Substitutions in a nanobody designed against a Bacteroides RelE/ParE family toxin

The target was a type II toxin-antitoxin system RelE/ParE family toxin from Bacteroides, possibly a single domain of it.

Target sequence: MGIIWDYEALDDLEDILCYIEVQFSMKEARLFRQQIVHVTRNLCEFPFLGKVEPLLEDFKEMELRSIPVDRLCKLIYAVMNDNVFIIALWDTRRNPKTLEQESKGRLR

Starting nanobody (VHH), numbered sequentially along the chain: QVQLQESGGGLVQAGDSLRLSCAASGRTDSLNAMGWFRQAPGKEREFVAGIDLDLDAPHYADFVKGRFTISRDNVKNTVYLQMNSLKPEDTAVYYCAAKTRFRRGRPEENYEYWGQGTQVTVSS

Predicted complex (target, then binder):
Amino acid sequence: MGIIWDYEALDDLEDILCYIEVQFSMKEARLFRQQIVHVTRNLCEFPFLGKVEPLLEDFKEMELRSIPVDRLCKLIYAVMNDNVFIIALWDTRRNPKTLEQESKGRLR
Amino acid sequence: QVQLQESGGGLVQAGDSLRLSCAASGRTDSLNAMGWFRQAPGKEREFVAGIDLDLDAPHYADFVKGRFTISRDNVKNTVYLQMNSLKPEDTAVYYCAAKTRFRRGRPEENYEYWGQGTQVTVSS
């Protein structure tokens, strides 16, 4: 099973990494990036490890799942055609409604 | 402190394929991403494809439309651009680029290291 990153999800990751680099260090940012690598590899073996995301349950075009990564974010993904599609990384400090609207907008 | 060496350019016919290579040397353990840009005569340099070196996550400009594939050799700091179904519009100098920092902005603003470029010419 493969991993496919939406460009905007990579952009989300860059934002989080920039935040960590500024607030803590490049070392901490690289460690977080390695956590993302580990989580996404686990999803290749166990694609249903994340739960159905409650804020996105009404999106009927596909089943959207989430899995937490550290205290800083949730990774939003879908399983389709034997691939894990990474849709977004939600900064858990942001407004849930804004994150919901942005994520649904990427899927149209 | 990072040097980039492109190879694989040339003259081909429309519909042909070509594979570009870029080898990184020097202090490569700090690189976060590598990618490809191109510049056609009279045009500004534009992003083609990039790859995150830890995630192995490729990203493509819209005009690529599945014709090009970026990949890398995990043992060497080398990235490749496989270009299929080439069109005369793909004629350009192709540049390899690399970055070490996490920044938001246009792709060309985020890349710190650049190769010398390799010419790709696609005739009709």
């Amino acid at each position: 099973m493969g991993i496919i990153w939406d460009y905007e999800a990579l952009d989300d990751l860059e934002d989080i990494l920039c935040y960590i680099e500024v607030q803590f260090s490049m070392k901490e940012a690289r460690l977080f990036r390695q956590q993302i690598v580990h989580v996404t590899r686990n999803l290749c073996e166990f694609p249903f490890l994340g739960k159905v995301e409650p804020l996105l349950e009404d999106f009927k075009e596909m089943e959207l799942r989430s899995i937490p990564v550290d205290r800083l974010c949730k990774l939003i993904y879908a399983v389709m055609n034997d691939n894990v599609f990474i849709i977004a990384l939600w900064d858990t400090r942001r407004n849930p409604k804004t994150l919901e609207q942005e994520s649904k907008g990427r899927l149209r | 402190q990072v040097q980039l060496q492109e190879s694989g350019g040339g003259l081909v016919q429309a519909g042909d394929s070509l594979r570009l290579s870029c080898a990184a040397s020097g202090r490569t353990d700090s690189l976060n991403a590598m990618g490809w840009f191109r510049q056609a005569p009279g045009k500004e340099r534009e992003f083609v494809a990039g790859i995150d070196l830890d995630l192995d996550a490729p990203h493509y400009a819209d005009f690529v439309k599945g014709r090009f594939t970026i990949s890398r050799d995990n043992v060497k700091n080398t990235v490749y651009l496989q270009m299929n179904s080439l069109k005369p519009e793909d004629t350009a100098v192709y540049y390899c680029a690399a970055k070490t920092r996490f920044r938001r902005g246009r792709p060309e603003e985020n890349y710190e290291y650049w190769g010398q470029g390799t010419q790709v010419t696609v005739s009709s």

All structures and binding effects described here, however plausible, were computed and not measured.

The first step, p.Gly105Ile in CDR3, gave a better predicted binder and became the parent. Neither side chain made lasting contact with the target. Nearby, binder Phe102 gained a backbone hydrogen bond to target Glu21 and contact with Arg30, and binder Arg103 met target Cys18, while binder Asn32 lost some contact with target Arg33. Replacing a flexible glycine may have favored a useful loop shape.

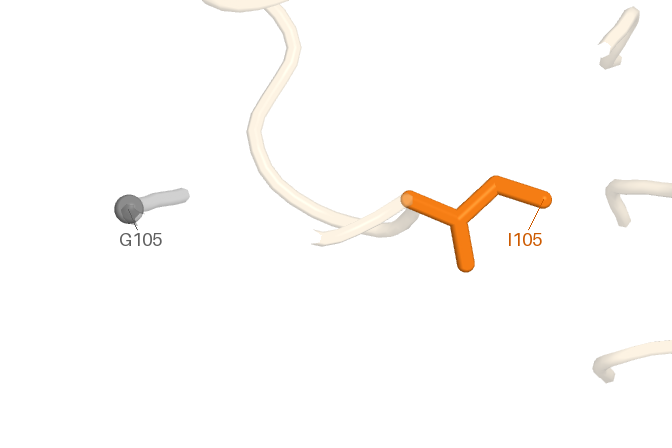
p.Gly105Ile, with the old binder laid onto the new pose and no target residue near enough to draw; close-ups show the old side chain gray, the new one orange and target residues blue. Only one of the repeated predictions is pictured each time, with dashes for its possible hydrogen bonds; the text counts only contacts that most of the models share.

Combining p.Asn32Ala in CDR1 with p.Thr100Asp in CDR3 made the modelled interaction much weaker. Asn32 had formed a backbone hydrogen bond to target Arg33, and Thr100 had only grazed target Met26. The variant could not be placed reliably, and neither substitution could be blamed alone.

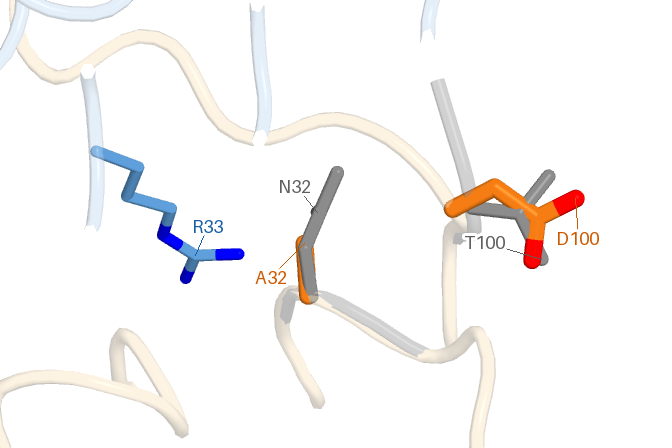
p.Asn32Ala and p.Thr100Asp, laid onto the parent's pose, with target Arg33.

With p.Phe102Leu in CDR3, the nanobody was predicted to bind far worse. Phenylalanine had lain against target Leu17, Glu21, Met26, Ala29, Arg30 and Arg33. Leucine lost Leu17 and Glu21, and the salt bridge from binder Lys99 to target Glu14 also disappeared. This helical surface appeared to need the broad aromatic ring, beyond hydrophobicity alone.

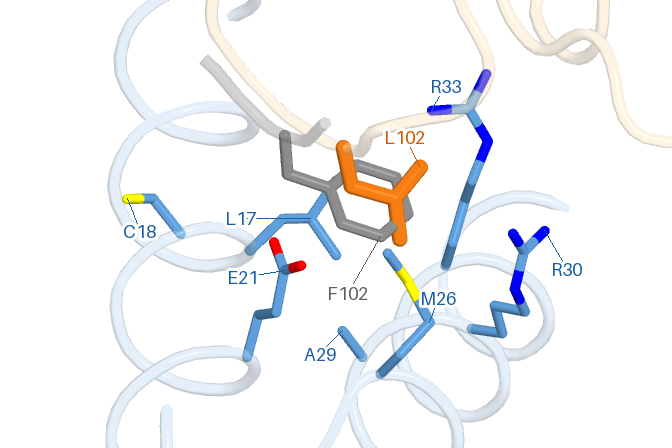
p.Phe102Leu with target Leu17, Glu21, Met26, Ala29, Arg30 and Arg33.

The CDR1 substitution p.Asn32Arg came out behind in the prediction. Arginine gave up the backbone hydrogen bond to target Arg33 and lay against that residue, probably at the cost of repulsion between positive charges. The binder's Lys99 salt bridge and Phe102 hydrogen bond were lost too.

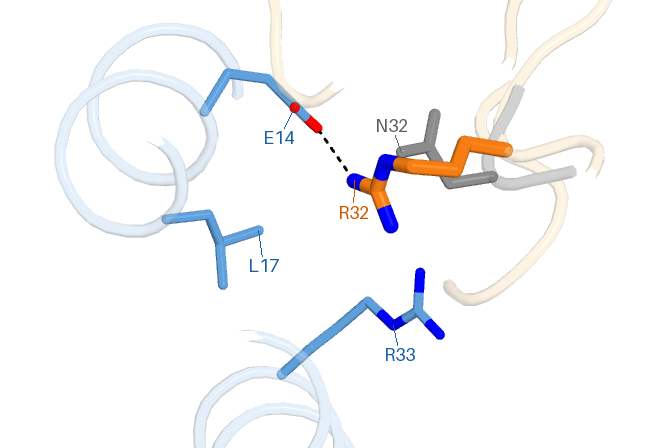
p.Asn32Arg with target Glu14, Leu17 and Arg33.

Together, p.Leu55Glu in CDR2 and p.Phe102Ile in CDR3 produced a much poorer predicted binder. No dependable pose emerged. Leu55 had rested on target Trp5 and Val37, an unpromising place for a charge, and isoleucine removed the ring at 102. Either could have been responsible.

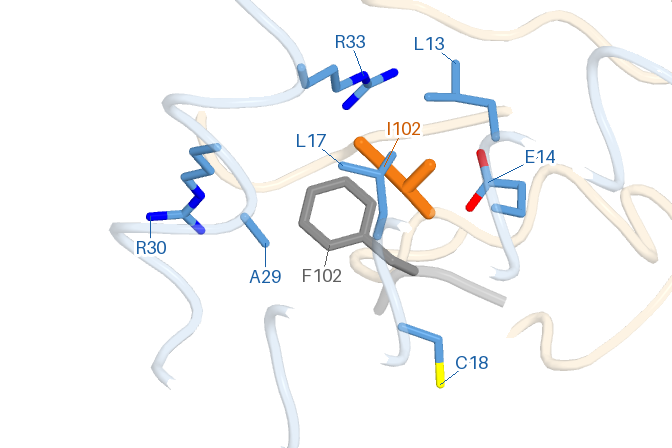
p.Phe102Ile, laid onto the parent's pose, with target Leu17, Ala29, Arg30 and Arg33.

The modelled interaction got weaker with p.Asn32Ser in CDR1. Serine kept the backbone hydrogen bond to target Arg33, yet binder Lys99 lost target Glu14 and binder Phe102 lost its hydrogen bond to target Glu21. Arginine had caused the same losses, suggesting that asparagine helped position CDR3.

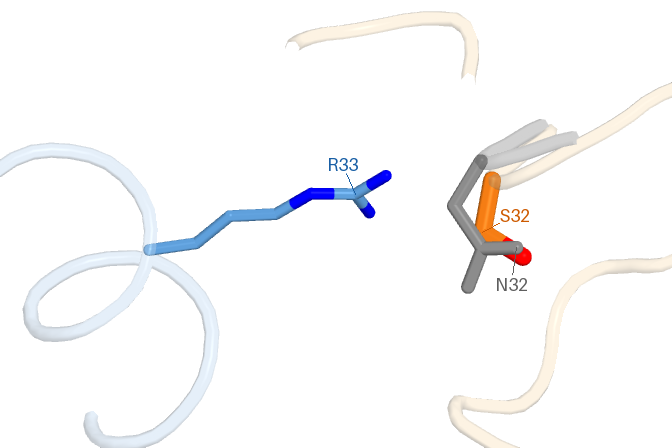
p.Asn32Ser with target Arg33.

In CDR2, p.Leu55Ser was expected to hurt greatly. The model no longer settled on a trustworthy complex. A small polar side chain presumably could not replace leucine against target Trp5 and Val37, and this step showed that a change at 55 alone could undo the predicted interface.

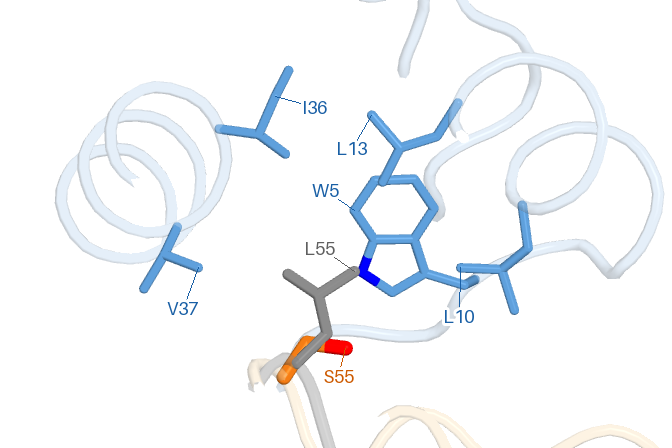
p.Leu55Ser, laid onto the parent's pose, with target Trp5, Leu10, Leu13, Ile36 and Val37.

The CDR3 variant p.Pro107Val was a poorer predicted binder. Neither residue engaged the target steadily, but binder Lys99 and Arg103 both lost their bonds to target Glu14. The effect was probably indirect, through the conformation of the loop.

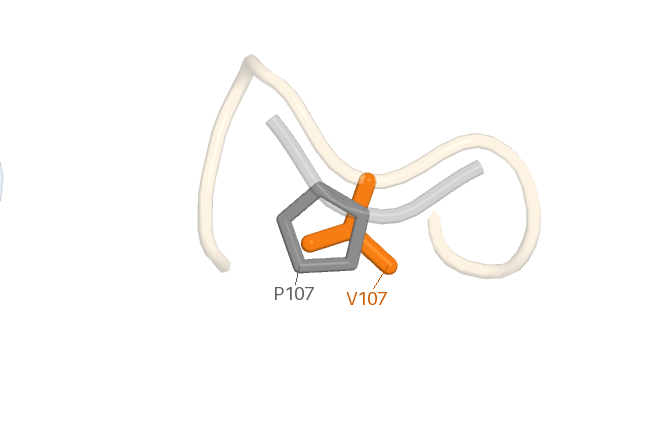
p.Pro107Val, with no target residue near enough to draw.

With p.Asp54Arg in CDR2, the design fell far behind in the prediction. Aspartate had formed a salt bridge with target Arg33, whereas the variant had no reliable placement. Reversing the charge probably turned attraction into repulsion.

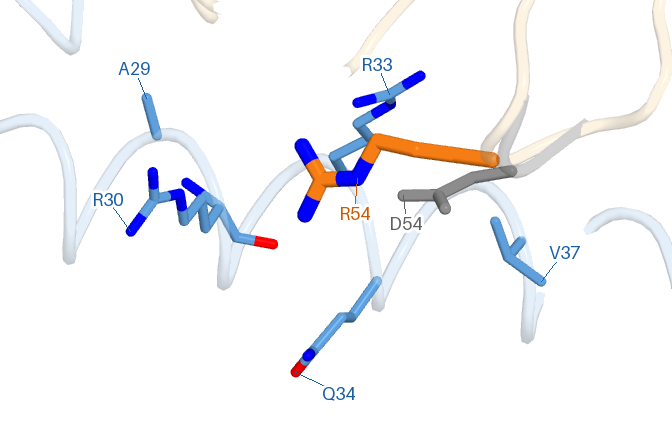
p.Asp54Arg, laid onto the parent's pose, with target Arg30, Arg33, Gln34 and Val37.

With p.Asp52Tyr, also in CDR2, the nanobody was predicted to bind better, and it became the parent. Aspartate had paired with target Arg33 but sat close to the similarly charged Glu14. Tyrosine instead lay against target Leu10 and Glu14. Binder Asn32 traded its backbone bond for side-chain hydrogen bonds to target Glu14 and Arg33, and the backbone of framework Tyr60 bonded to target Tyr7. New packing and relief of repulsion apparently outweighed the loss of the salt bridge and of binder Phe102's hydrogen bond.

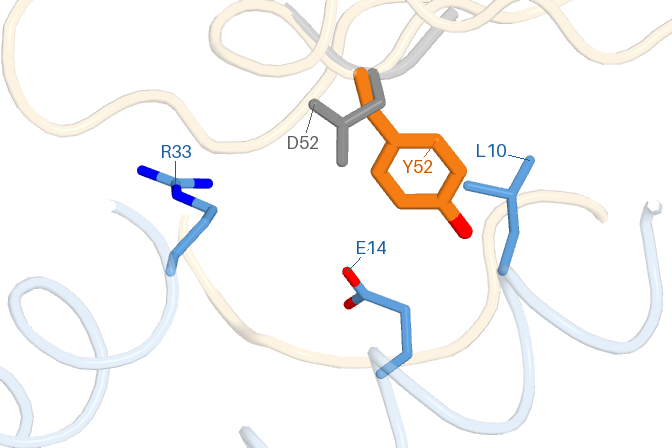
p.Asp52Tyr with target Leu10, Glu14 and Arg33.

Pairing p.Asp56Glu in CDR2 with p.Pro107Thr in CDR3 made the modelled interaction stronger, and both were carried forward. The longer glutamate just reached target Arg41, where aspartate had made no lasting contact, and Thr107, like proline, did not engage the target. Binder Tyr52 gained a hydrogen bond to target Glu14 as Asn32 lost its own, and binder Phe102 exchanged target Arg33 for Cys18. The gain could not be assigned to either substitution.

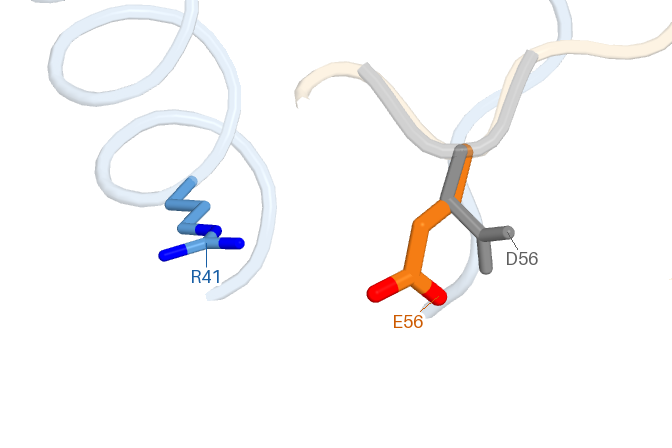
p.Asp56Glu with target Arg41.

The CDR2 substitution p.Leu55Ile left predicted binding about the same, and the parent was kept. Leucine now contacted target Trp5 and Leu13, while isoleucine contacted Trp5 and Val37. The patch seemed to accept either branched hydrophobic side chain.

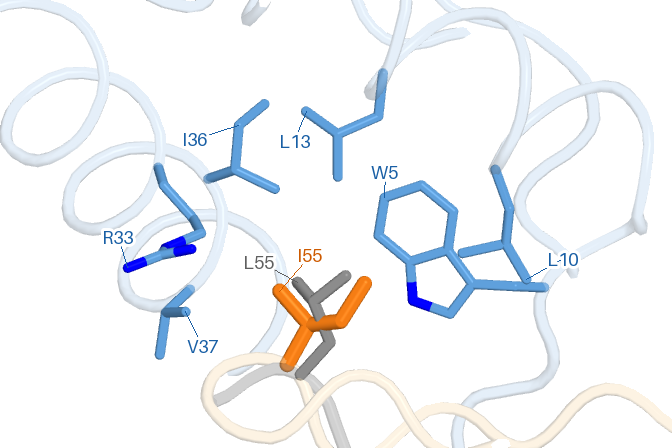
p.Leu55Ile with target Trp5, Leu13 and Val37.

In the same loop, p.Tyr52Trp yielded a far poorer predicted binder. Tryptophan preserved both the packing against target Leu10 and Glu14 and the hydrogen bond to Glu14, so its own contacts did not explain the drop. Its bulk may have displaced neighbors: despite gains elsewhere, binder Leu55, Lys99 and Phe102 lost target Leu13, Glu14 and Cys18, respectively.

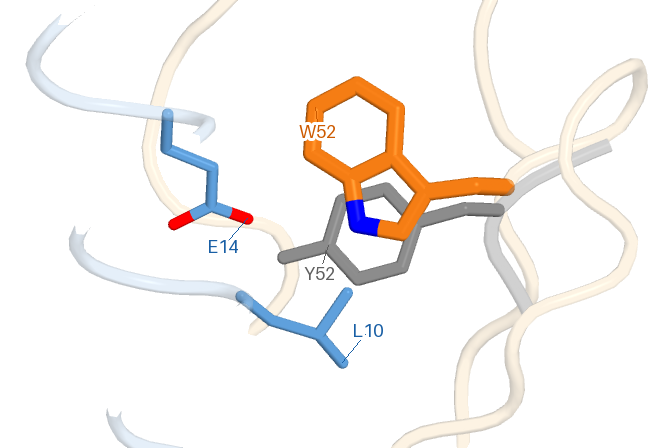
p.Tyr52Trp with target Leu10 and Glu14.

The prediction was essentially unchanged by p.Asp54Glu in CDR2, which was not retained. Glutamate kept the salt bridge to target Arg33 and added packing against it. Charge appeared to matter more here than length.

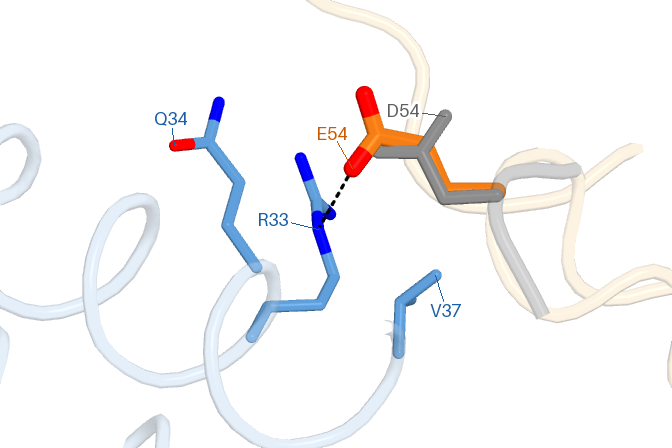
p.Asp54Glu with target Arg33, Gln34 and Val37.

In CDR1, p.Ser30Asn came out level in the prediction and was not carried forward. Serine had only brushed target Arg30, whereas asparagine lay against it and formed a hydrogen bond. Such a bond may gain little when it merely replaces bonds to water.

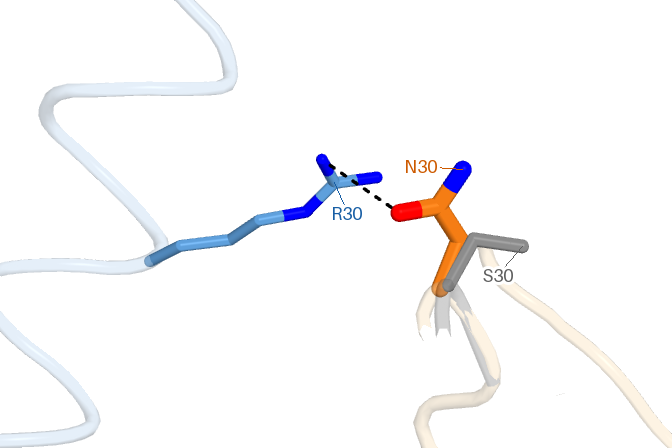
p.Ser30Asn with target Arg30.

The combination of p.Asp54Asn in CDR2 and p.Phe102Ile in CDR3 was predicted to bind far worse. It removed both the charge facing target Arg33 and the ring spanning target Leu17, Cys18, Glu21, Met26 and Ala29. No credible pose remained, and the two effects could not be separated.

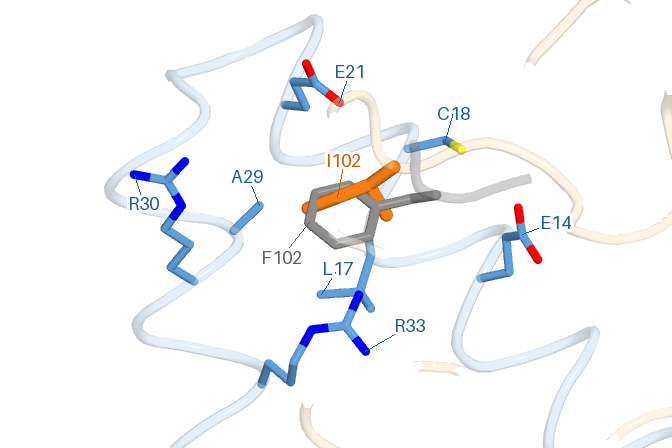
p.Phe102Ile with target Leu17, Cys18, Glu21 and Ala29.

The modelled interaction became much weaker with p.Tyr52Ser in CDR2. Serine kept none of tyrosine's contacts with target Leu10 and Glu14. Binder Arg104 and Arg106 also lost their salt bridges to target Asp11, although CDR3 gained bonds to Glu21. Together with the tryptophan result, this suggested a site closely suited to the size of tyrosine.

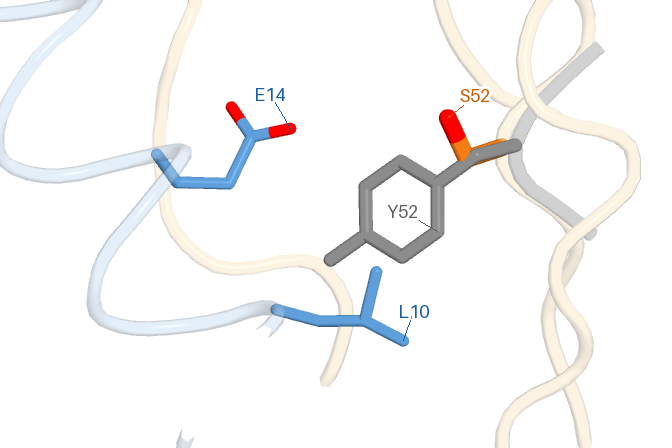
p.Tyr52Ser with target Leu10 and Glu14.

Applied to the current parent, p.Asp54Arg in CDR2 was expected to hurt severely. The salt bridge to target Arg33 was lost, and the nanobody adopted a different pose in which Arg54 hydrogen-bonded to the backbone of target Trp5. As before, a positive charge seemed incompatible with the original site.

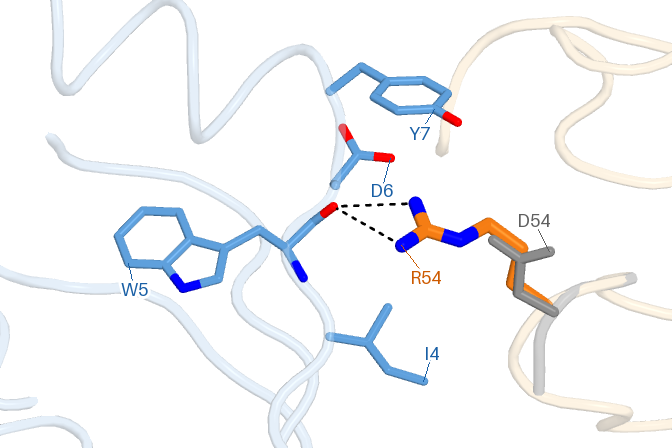
p.Asp54Arg, with the old binder laid onto the new pose, beside target Ile4, Trp5, Asp6 and Tyr7.

Introducing p.Tyr52Asp in CDR2 with p.Phe102Ser in CDR3 put the design far behind in the prediction. Asp52 regained its salt bridge to target Arg33 along with its unfavorable proximity to Glu14. Ser102 touched target Leu17 and hydrogen-bonded to Glu21, but lost Cys18, Met26 and Ala29. Polar bonds apparently could not replace the two aromatic rings, though each substitution's share was unresolved.

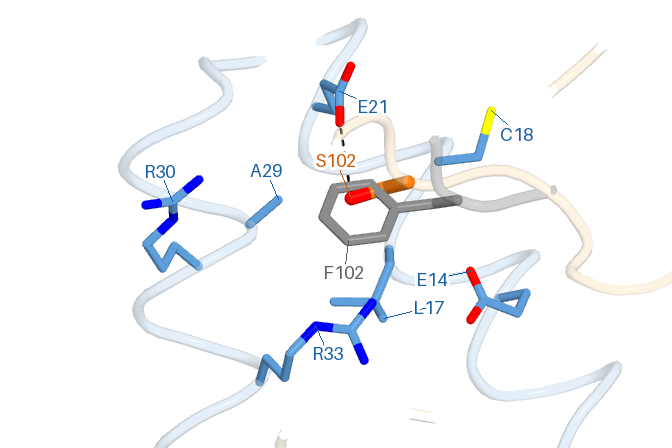
p.Phe102Ser with target Leu17, Cys18, Glu21 and Ala29.

The best design carried p.Asp52Tyr, p.Asp56Glu, p.Gly105Ile and p.Pro107Thr. It was a far better predicted binder than the starting nanobody, with a confidently modelled interface.

Final sequence: QVQLQESGGGLVQAGDSLRLSCAASGRTDSLNAMGWFRQAPGKEREFVAGIYLDLEAPHYADFVKGRFTISRDNVKNTVYLQMNSLKPEDTAVYYCAAKTRFRRIRTEENYEYWGQGTQVTVSS

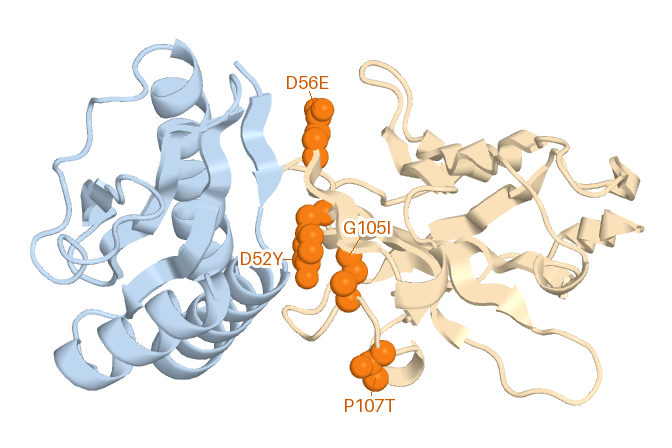
The final complex, with the target pale blue, the binder pale orange and side chains that differ from the start as orange spheres.

Overall, the predictions favored three packing anchors on the binder: tyrosine at 52 against target Leu10 and Glu14, leucine or isoleucine at 55 beside target Trp5, and phenylalanine at 102 across target Leu17, Cys18, Glu21, Met26 and Ala29. Target Arg33 was best met by an acidic residue at binder position 54 and asparagine at 32. In the final model, binder Lys99, Arg104 and Arg106 paired with the target's acidic Glu14, Asp11 and Asp15, while binder Ala57, His59 and Tyr60 covered target Trp5, Leu10 and Tyr7, although none of these positions was varied. Away from direct contact, isoleucine was favored over glycine at 105, and Thr107 was supported only in combination with Glu56. The predictions argued against positive charge facing target Arg33, serine at 32, a polar residue at 55, loss of the ring at 102, and replacing Tyr52 with a much smaller or bulkier side chain.